The target, an archaeal NusA-like transcription elongation factor: MEEIRMMNAVQQLTRVMPKDCIIEENLVSFLIPSKLMGKAIGKKAVNIKELENSLKKRVEFVAEYEKAEDVFANALEVNYLSSKKTDSKIVLNLNSISKAKVMKNNSRMKRVKELIKRNYGAELVIK

The starting binder, a nanobody: QVQLQESGGGLVQAGGSLRLSCAASGSTFLIFQRGWYRQAPGKQRELVAVIIGEDIDYADSVKGRFTISRDNAKNTVYLQMDSLRPEDTAVYYCNAEEYGFRVTEYWGQGTQVTVSS

Modelled complex:
């Protein structure tokens, strides 16, 4: 309901339909197909700025990739050394610099993990 | 950080062609936009061409004469400039925009293109 309204606002402005969103009090995060990120963002981030004004919230775009690991790595601006997967769990091995960067961005990390859980059916864990 | 390096500028006669290159180095997987701008003496910097995702846009003054392209394997963007005119004389800058925790712009140092009549 509110999620559908938020995603429709993105579609109307950018002509890109998000795959999912997470709504917080002052921020909304959208999962966007990676190939459409540029279209969604717009020149000089104009579409993000217009969305923030229209929605009265900060707007975050998270790129959807085929692998959940790449969604996480891209969104948190890190690289991973390795990953290990089971049916329901993905364990990412990060070096200490990358781990510190993720921990400095705890709220974004939590939103990205939730988007991954909803859309890939997996719990992503940092080691 | 992203670093951008232009090359391929020079002196050319009107009607001639040049190909500019912009190599990007550093961590570039967050780059969502690559483009070319130019600044003629005494004028403001203006957009020439931009690639955003799979979309390409050109300034009206260069449509049909200039072509932007990219080689993702070399992390390089090109500007093919055909049918050059003296009014195309400018310093040409490559540009990239990155979407990480915020939007960040990166600029090259510029390459001179001079078109003689």
């Amino acid at each position: 309901m509110e999620e559908i309204r938020m995603m429709n606002a993105v579609q109307q402005l950018t002509r890109v339909m998000p795959k999912d969103c997470i709504i917080e009090e002052n921020l909304v995060s959208f999962l966007i197909p990676s190939k459409l990120m540029g279209k969604a963002i717009g020149k000089k981030a104009v579409n993000i700025k217009e969305l923030e004004n229209s929605l009265k919230k900060r707007v975050e775009f998270v790129a959807e990739y085929e692998k959940a690991e790449d969604v996480f790595a891209n969104a948190l601006e890190v690289n991973y050394l390795s990953s290990k997967k089971t049916d329901s769990k993905i364990v990412l091995n990060l070096n200490s610099i990358s781990k510190a960067k993720v921990m400095k961005n705890n709220s974004r990390m939590k939103r990205v993990k939730e988007l991954i859980k909803r859309n890939y059916g997996a719990e992503l864990v940092i080691k | 950080q992203v670093q951008l390096q232009e090359s391929g500028g020079g002196l050319v006669q009107a009607g001639g062609s040049l190909r500019l290159s912009c190599a990007a180095s550093g961590s570039t997987f967050l780059i969502f936009q690559r483009g070319w701008y130019r600044q003629a003496p005494g004028k403001q910097r203006e957009l020439v061409a931009v690639i955003i995702g799979e979309d390409i846009d050109y300034a009206d003054s260069v449509k049909g004469r200039f072509t932007i392209s990219r080689d993702n394997a070399k992390n390089t963007v090109y500007l093919q400039m055909d049918s050059l005119r003296p009014e195309d004389t400018a310093v040409y800058y490559c540009n990239a925009e990155e979407y990480g925790f915020r939007v960040t712009e990166y600029w090259g140092q510029g390459t001179q293109v001079t078109v003689s009549s």

The site combines a hydrophobic patch (target M37, I41, I48 and F61), a basic loop (G42, K43, K44 and A45) and a largely polar flank around N74, E77 and R108. From the binder's CDR3, Y99 lies against the patch, E97 and E105 pair with the basic loop, and F101 meets the flank. CDR1 contributes F29, L30 and F32, and CDR2 contributes I52. Residues are numbered sequentially along each chain, not by an antibody scheme.

All structures here are computed, and each effect comes from comparing modelled interfaces rather than from measurement. Every mutant is made from, and judged against, the best design so far, called the template.

## Mutant 1: F29T and G100D

With F29T in CDR1 and G100D in CDR3, predicted binding is weaker. In the template, F29 rests on target N74, while G100 only grazes target E77 and R108. The mutant cannot be placed reliably. Losing an aromatic ring or bringing a carboxylate near E77 could each be responsible, and neither substitution is kept.

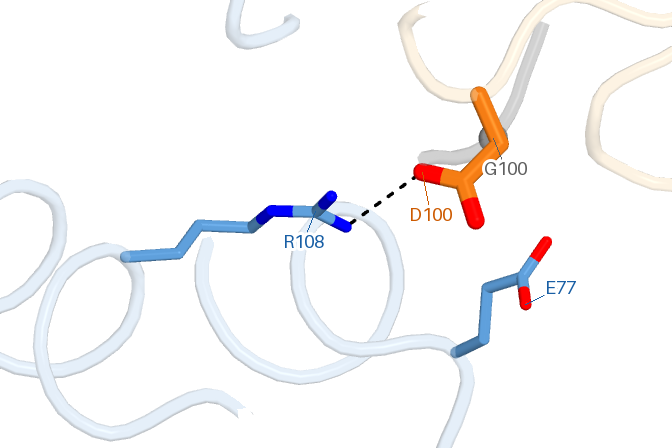
G100D beside target E77 and R108, with the old side chain in gray, the new in orange and target residues in blue. Dashes in these pictures mark polar contacts in a single prediction; the discussion ignores those that don't recur across predictions.

## Mutant 2: F101V

F101V, in CDR3, is predicted to be damaging. The phenylalanine lies against target L76, E77, N105 and R108 and forms a backbone hydrogen bond to E77. With valine, no dependable binding mode emerges, probably because the short side chain cannot span this surface. The template retains F101.

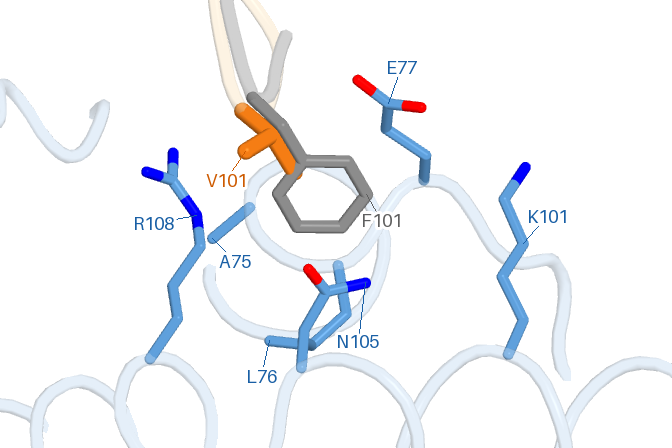
F101V among target A75, L76, E77, K101, N105 and R108.

## Mutant 3: Y99N and F101D

Combining Y99N and F101D weakens predicted binding. Binder Y99 normally covers target M37, I41, I48 and F61 and hydrogen-bonds to the backbone of F61, in a strand. Two small polar groups now replace the CDR3 rings, presumably burying much less surface, and the complex becomes uncertain. The pair is dropped.

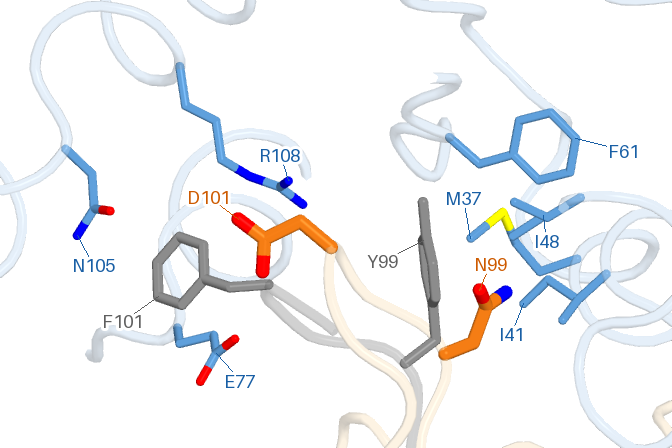
Y99N and F101D laid onto the template's pose, with target M37, I41, I48, F61, E77, N105 and R108.

## Mutant 4: F29V and L30I

Together, F29V and L30I in CDR1 are predicted to be advantageous. Position 29 moves from target N74 to E77, while position 30 leaves both for target M37 and Y65, plausibly better company for an aliphatic side chain. Elsewhere, binder G100 gains a backbone hydrogen bond to target R108, and binder E97 loses its bond to the target K44 backbone. The contributions cannot be separated, and both substitutions enter the template.

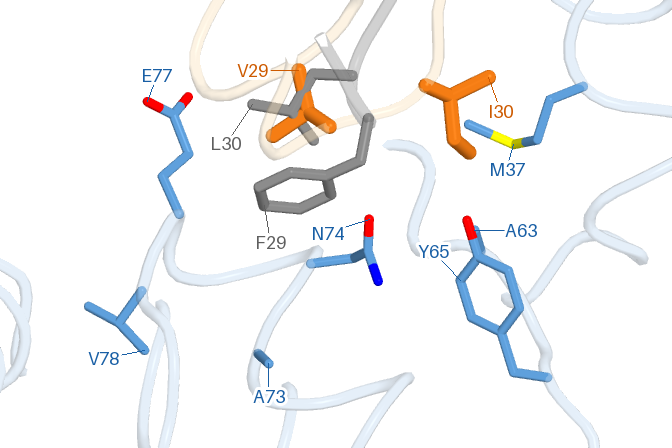
F29V and L30I near target M37, Y65, N74 and E77.

## Mutant 5: Y99P

Y99P makes predicted binding much weaker. Proline cannot reproduce tyrosine's reach across the hydrophobic patch, and it constrains the CDR3 backbone. Either feature may explain why the mutant finds no convincing position on the target. Y99 stays.

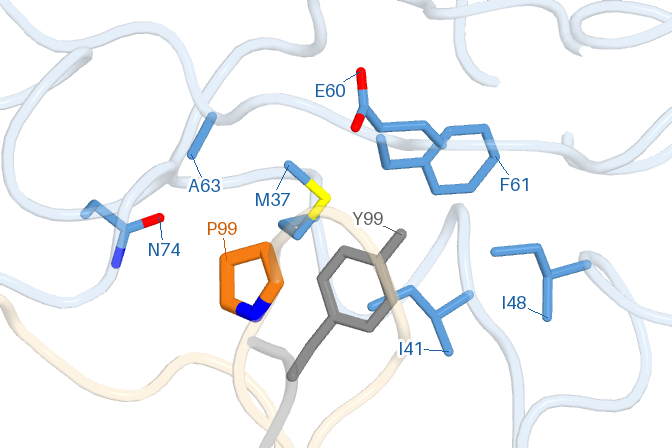
Y99P with target M37, I41, I48, F61 and their neighbours.

## Mutant 6: T28S and F32L

The CDR1 pair T28S and F32L is predicted to be severely damaging. T28 merely brushes target N74 and N79, whereas F32 sits on the helical target residues G38 and I41. Loss of the flat ring is therefore the likelier cause, but with two changes and no trustworthy model of the complex, this remains an inference. The template is unchanged.

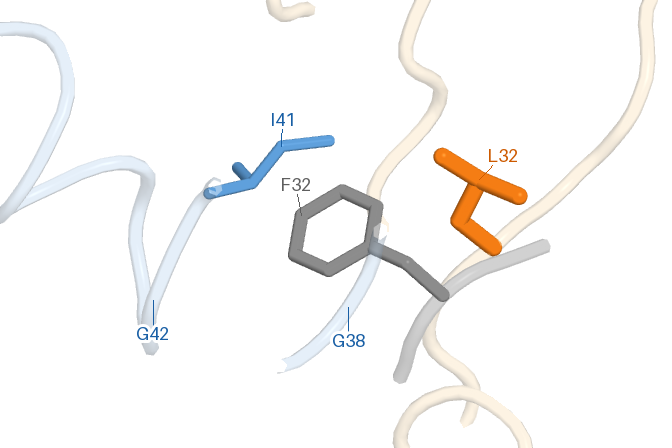
F32L against target G38, I41 and G42.

## Mutant 7: I52V

With I52V in CDR2, predicted binding is much stronger. The side chain keeps its contact with target K43 and shifts from G38 to G42. Binder F32 exchanges target G38 for A45, binder Q33 gains a hydrogen bond to the target K44 backbone, and binder framework residue Y37 also bonds to K44. The G100 bond to target R108 and the contact of binder V103 with target A45 are lost.

Removing a single carbon seems to let the nanobody settle differently against the basic loop, with effects well beyond the substituted residue. V52 is carried forward.

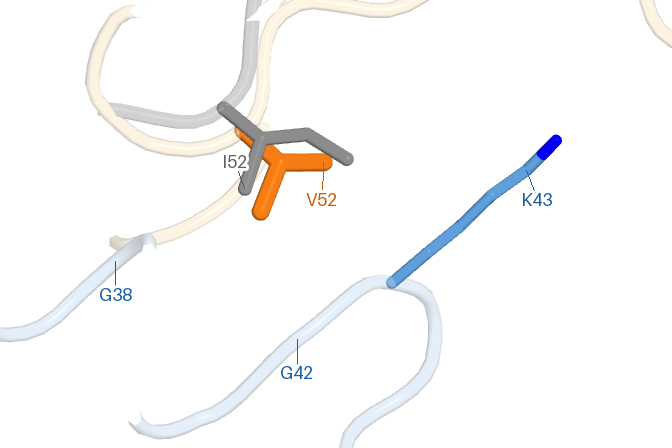
I52V beside target G38, G42 and K43.

## Mutant 8: Y99V

Y99V is predicted to be highly damaging and is not retained. No reliable arrangement replaces the one in which tyrosine covers the patch and bonds to target F61. Since valine is nonpolar, hydrophobicity alone appears insufficient here; size and hydrogen bonding probably matter too.

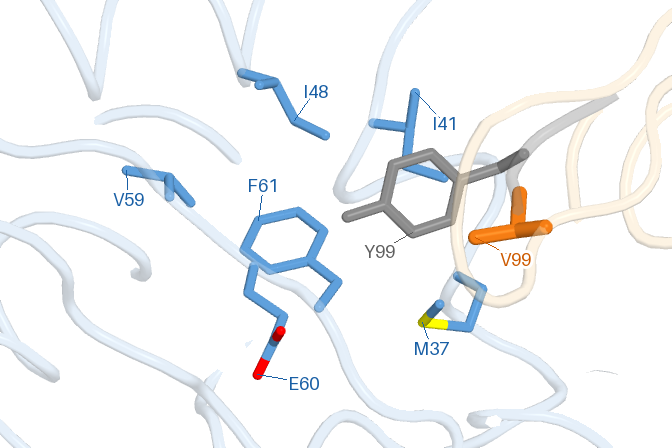
Y99V facing target M37, I41, I48, V59, E60 and F61.

## Mutant 9: V29F and I30M

Introducing V29F with I30M strengthens predicted binding. Where valine touches only target E77, the restored phenylalanine contacts N74, E77 and V78 and makes a backbone hydrogen bond to N74. M30 keeps the contact with target M37, while binder F32 loses target A45. F29 engages more of the flank than in the starting design, suggesting that its value depends on the residues around it. Both substitutions join the template.

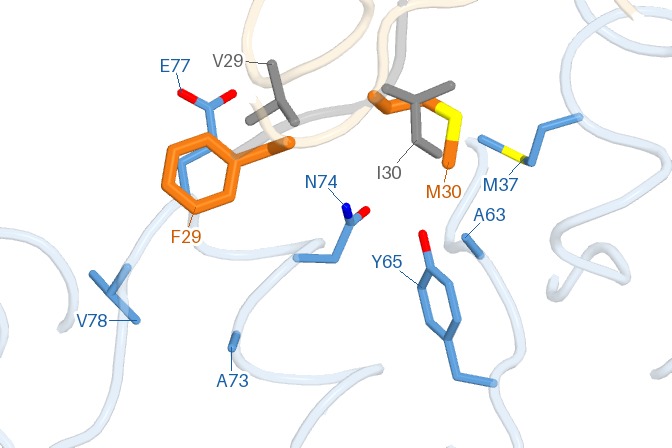
V29F and I30M with target M37, Y65, N74, E77 and V78.

## Mutant 10: Q33E

After Q33E in CDR1, predicted binding is far weaker. Both residues hydrogen-bond to the backbone of target K44, and binder E97 even gains packing against that lysine, so the contacts do not explain the result. One possibility is the cost of burying another carboxylate near binder E97 and E105. Q33 remains.

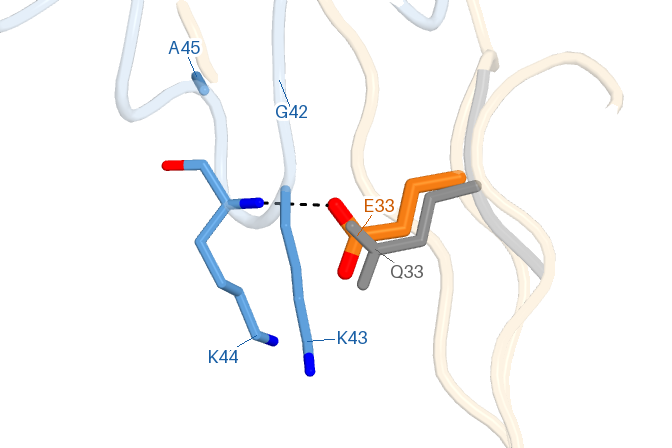
Q33E beside target G42, K43, K44 and A45.

## Mutant 11: M30Q

M30Q is predicted to be damaging. Glutamine still meets target M37 and adds a hydrogen bond to target Y65, while binder V52 picks up target G38. The new bond may not repay the cost of stripping water from an amide at a nonpolar contact. The template keeps methionine.

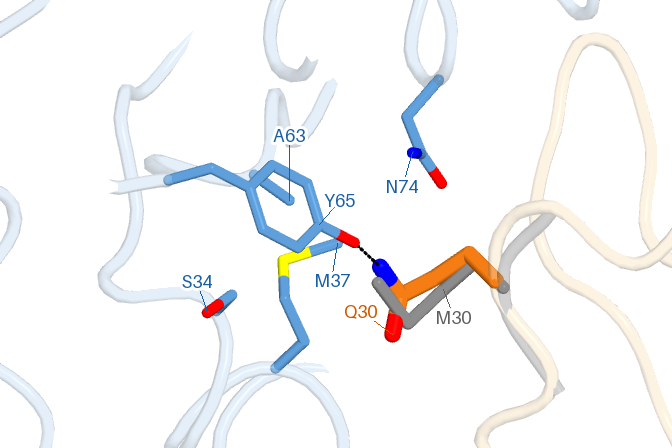
M30Q near target S34, M37, A63, Y65 and N74.

## Mutant 12: S27N

S27N, in CDR1, greatly weakens predicted binding and is set aside. Serine makes only glancing contact with target N79, and asparagine finds no consistent partner. However, the backbone hydrogen bond between binder F29 and target N74 disappears, which suggests that this peripheral serine helps to position the loop.

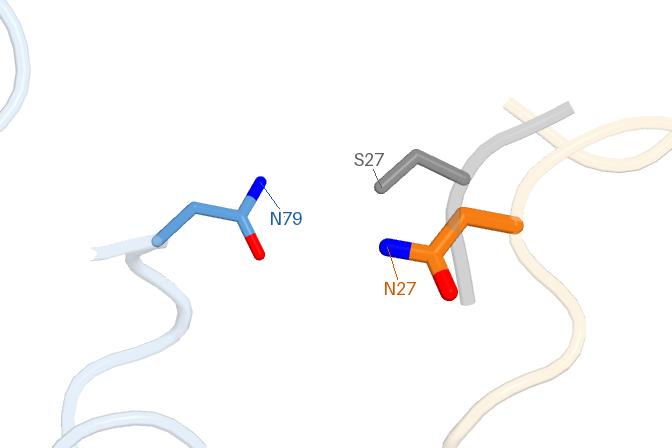
S27N with target N79.

## Mutant 13: G100L

For G100L, predicted binding is much weaker. Glycine hardly engages target E77 and R108, yet leucine leaves the complex poorly defined. Between binder Y99 and F101, a bulky side chain may clash, or disfavor the backbone shape that presents both rings. This would also fit the earlier mutant containing G100D. Glycine is retained.

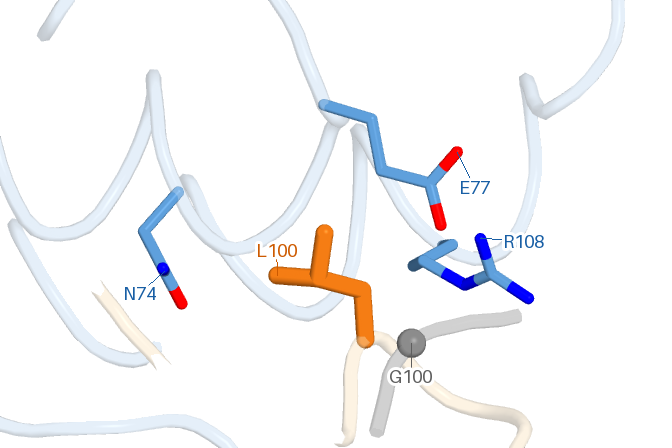
G100L near target N74, E77 and R108.

## Mutant 14: D57V and Y99Q

D57V in CDR2 and Y99Q in CDR3 are jointly predicted to be very damaging. Valine cannot make the salt bridge that D57 forms with target K43, and glutamine lacks the ring that covers the hydrophobic patch. The mutant has no well-defined placement and is discarded. Other replacements of Y99 suggest that Y99Q could suffice, leaving the importance of D57 unresolved.

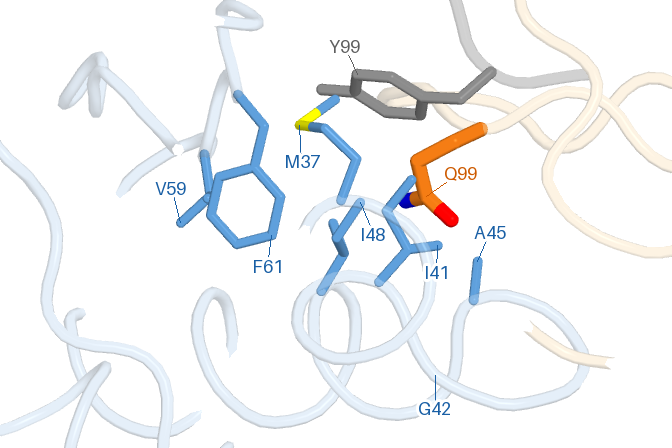
Y99Q laid onto the template's pose, with target M37, I41, I48, F61 and nearby residues.

## Mutant 15: E97W

E97W, in CDR3, is predicted to be advantageous. Tryptophan lies against target K44, and the salt bridges from binder E97 and E105 to that lysine both vanish. Binder F32 and V103 regain target A45, and binder Q33 adds contact with target K43. Lysine has a long hydrocarbon stem as well as a charge, and covering it with an indole may be worth more than solvent-exposed ion pairs. W97 is kept.

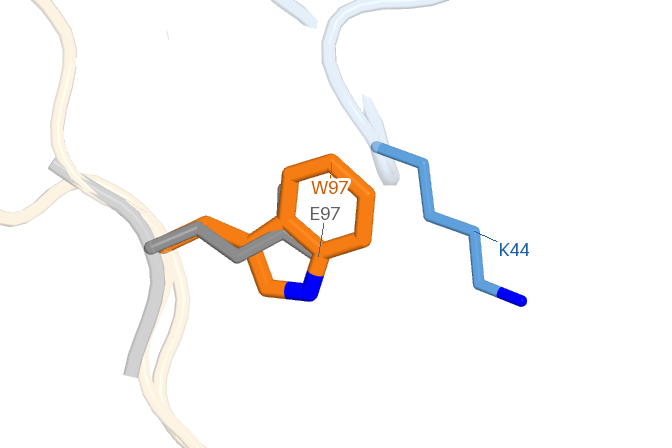
E97W beside target K44.

## What the target wants from a binder

The best design carries L30M, I52V and E97W, and its predicted binding is much stronger than that of the starting nanobody, with a confidently modelled interface.

Its sequence: QVQLQESGGGLVQAGGSLRLSCAASGSTFMIFQRGWYRQAPGKQRELVAVIVGEDIDYADSVKGRFTISRDNAKNTVYLQMDSLRPEDTAVYYCNAWEYGFRVTEYWGQGTQVTVSS

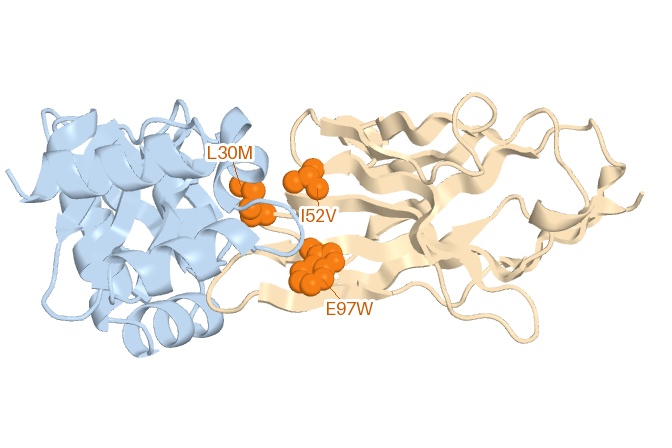
The final complex, with the target in pale blue, the binder in pale orange and side chains that differ from the start as orange spheres.

The predictions favor two aromatic anchors in CDR3, joined by glycine: Y99 on the target's hydrophobic patch, and F101 against target L76, E77, N105 and R108. In CDR1, they favor F29 on the flank together with a nonpolar M30 on target M37, a small serine at 27, and probably the ring of F32 on target I41.

Along the target's basic loop, fit appears to count for more than added negative charge. The preferred binder residues are a compact valine at 52, a neutral glutamine at 33 and a broad tryptophan at 97, with D57 retaining a salt bridge to target K43. The models argue against shrinking the aromatic anchors, enlarging binder positions 27 or 100, placing an acid at 33, or trading the methionine at 30 for an amide, even one that adds a hydrogen bond.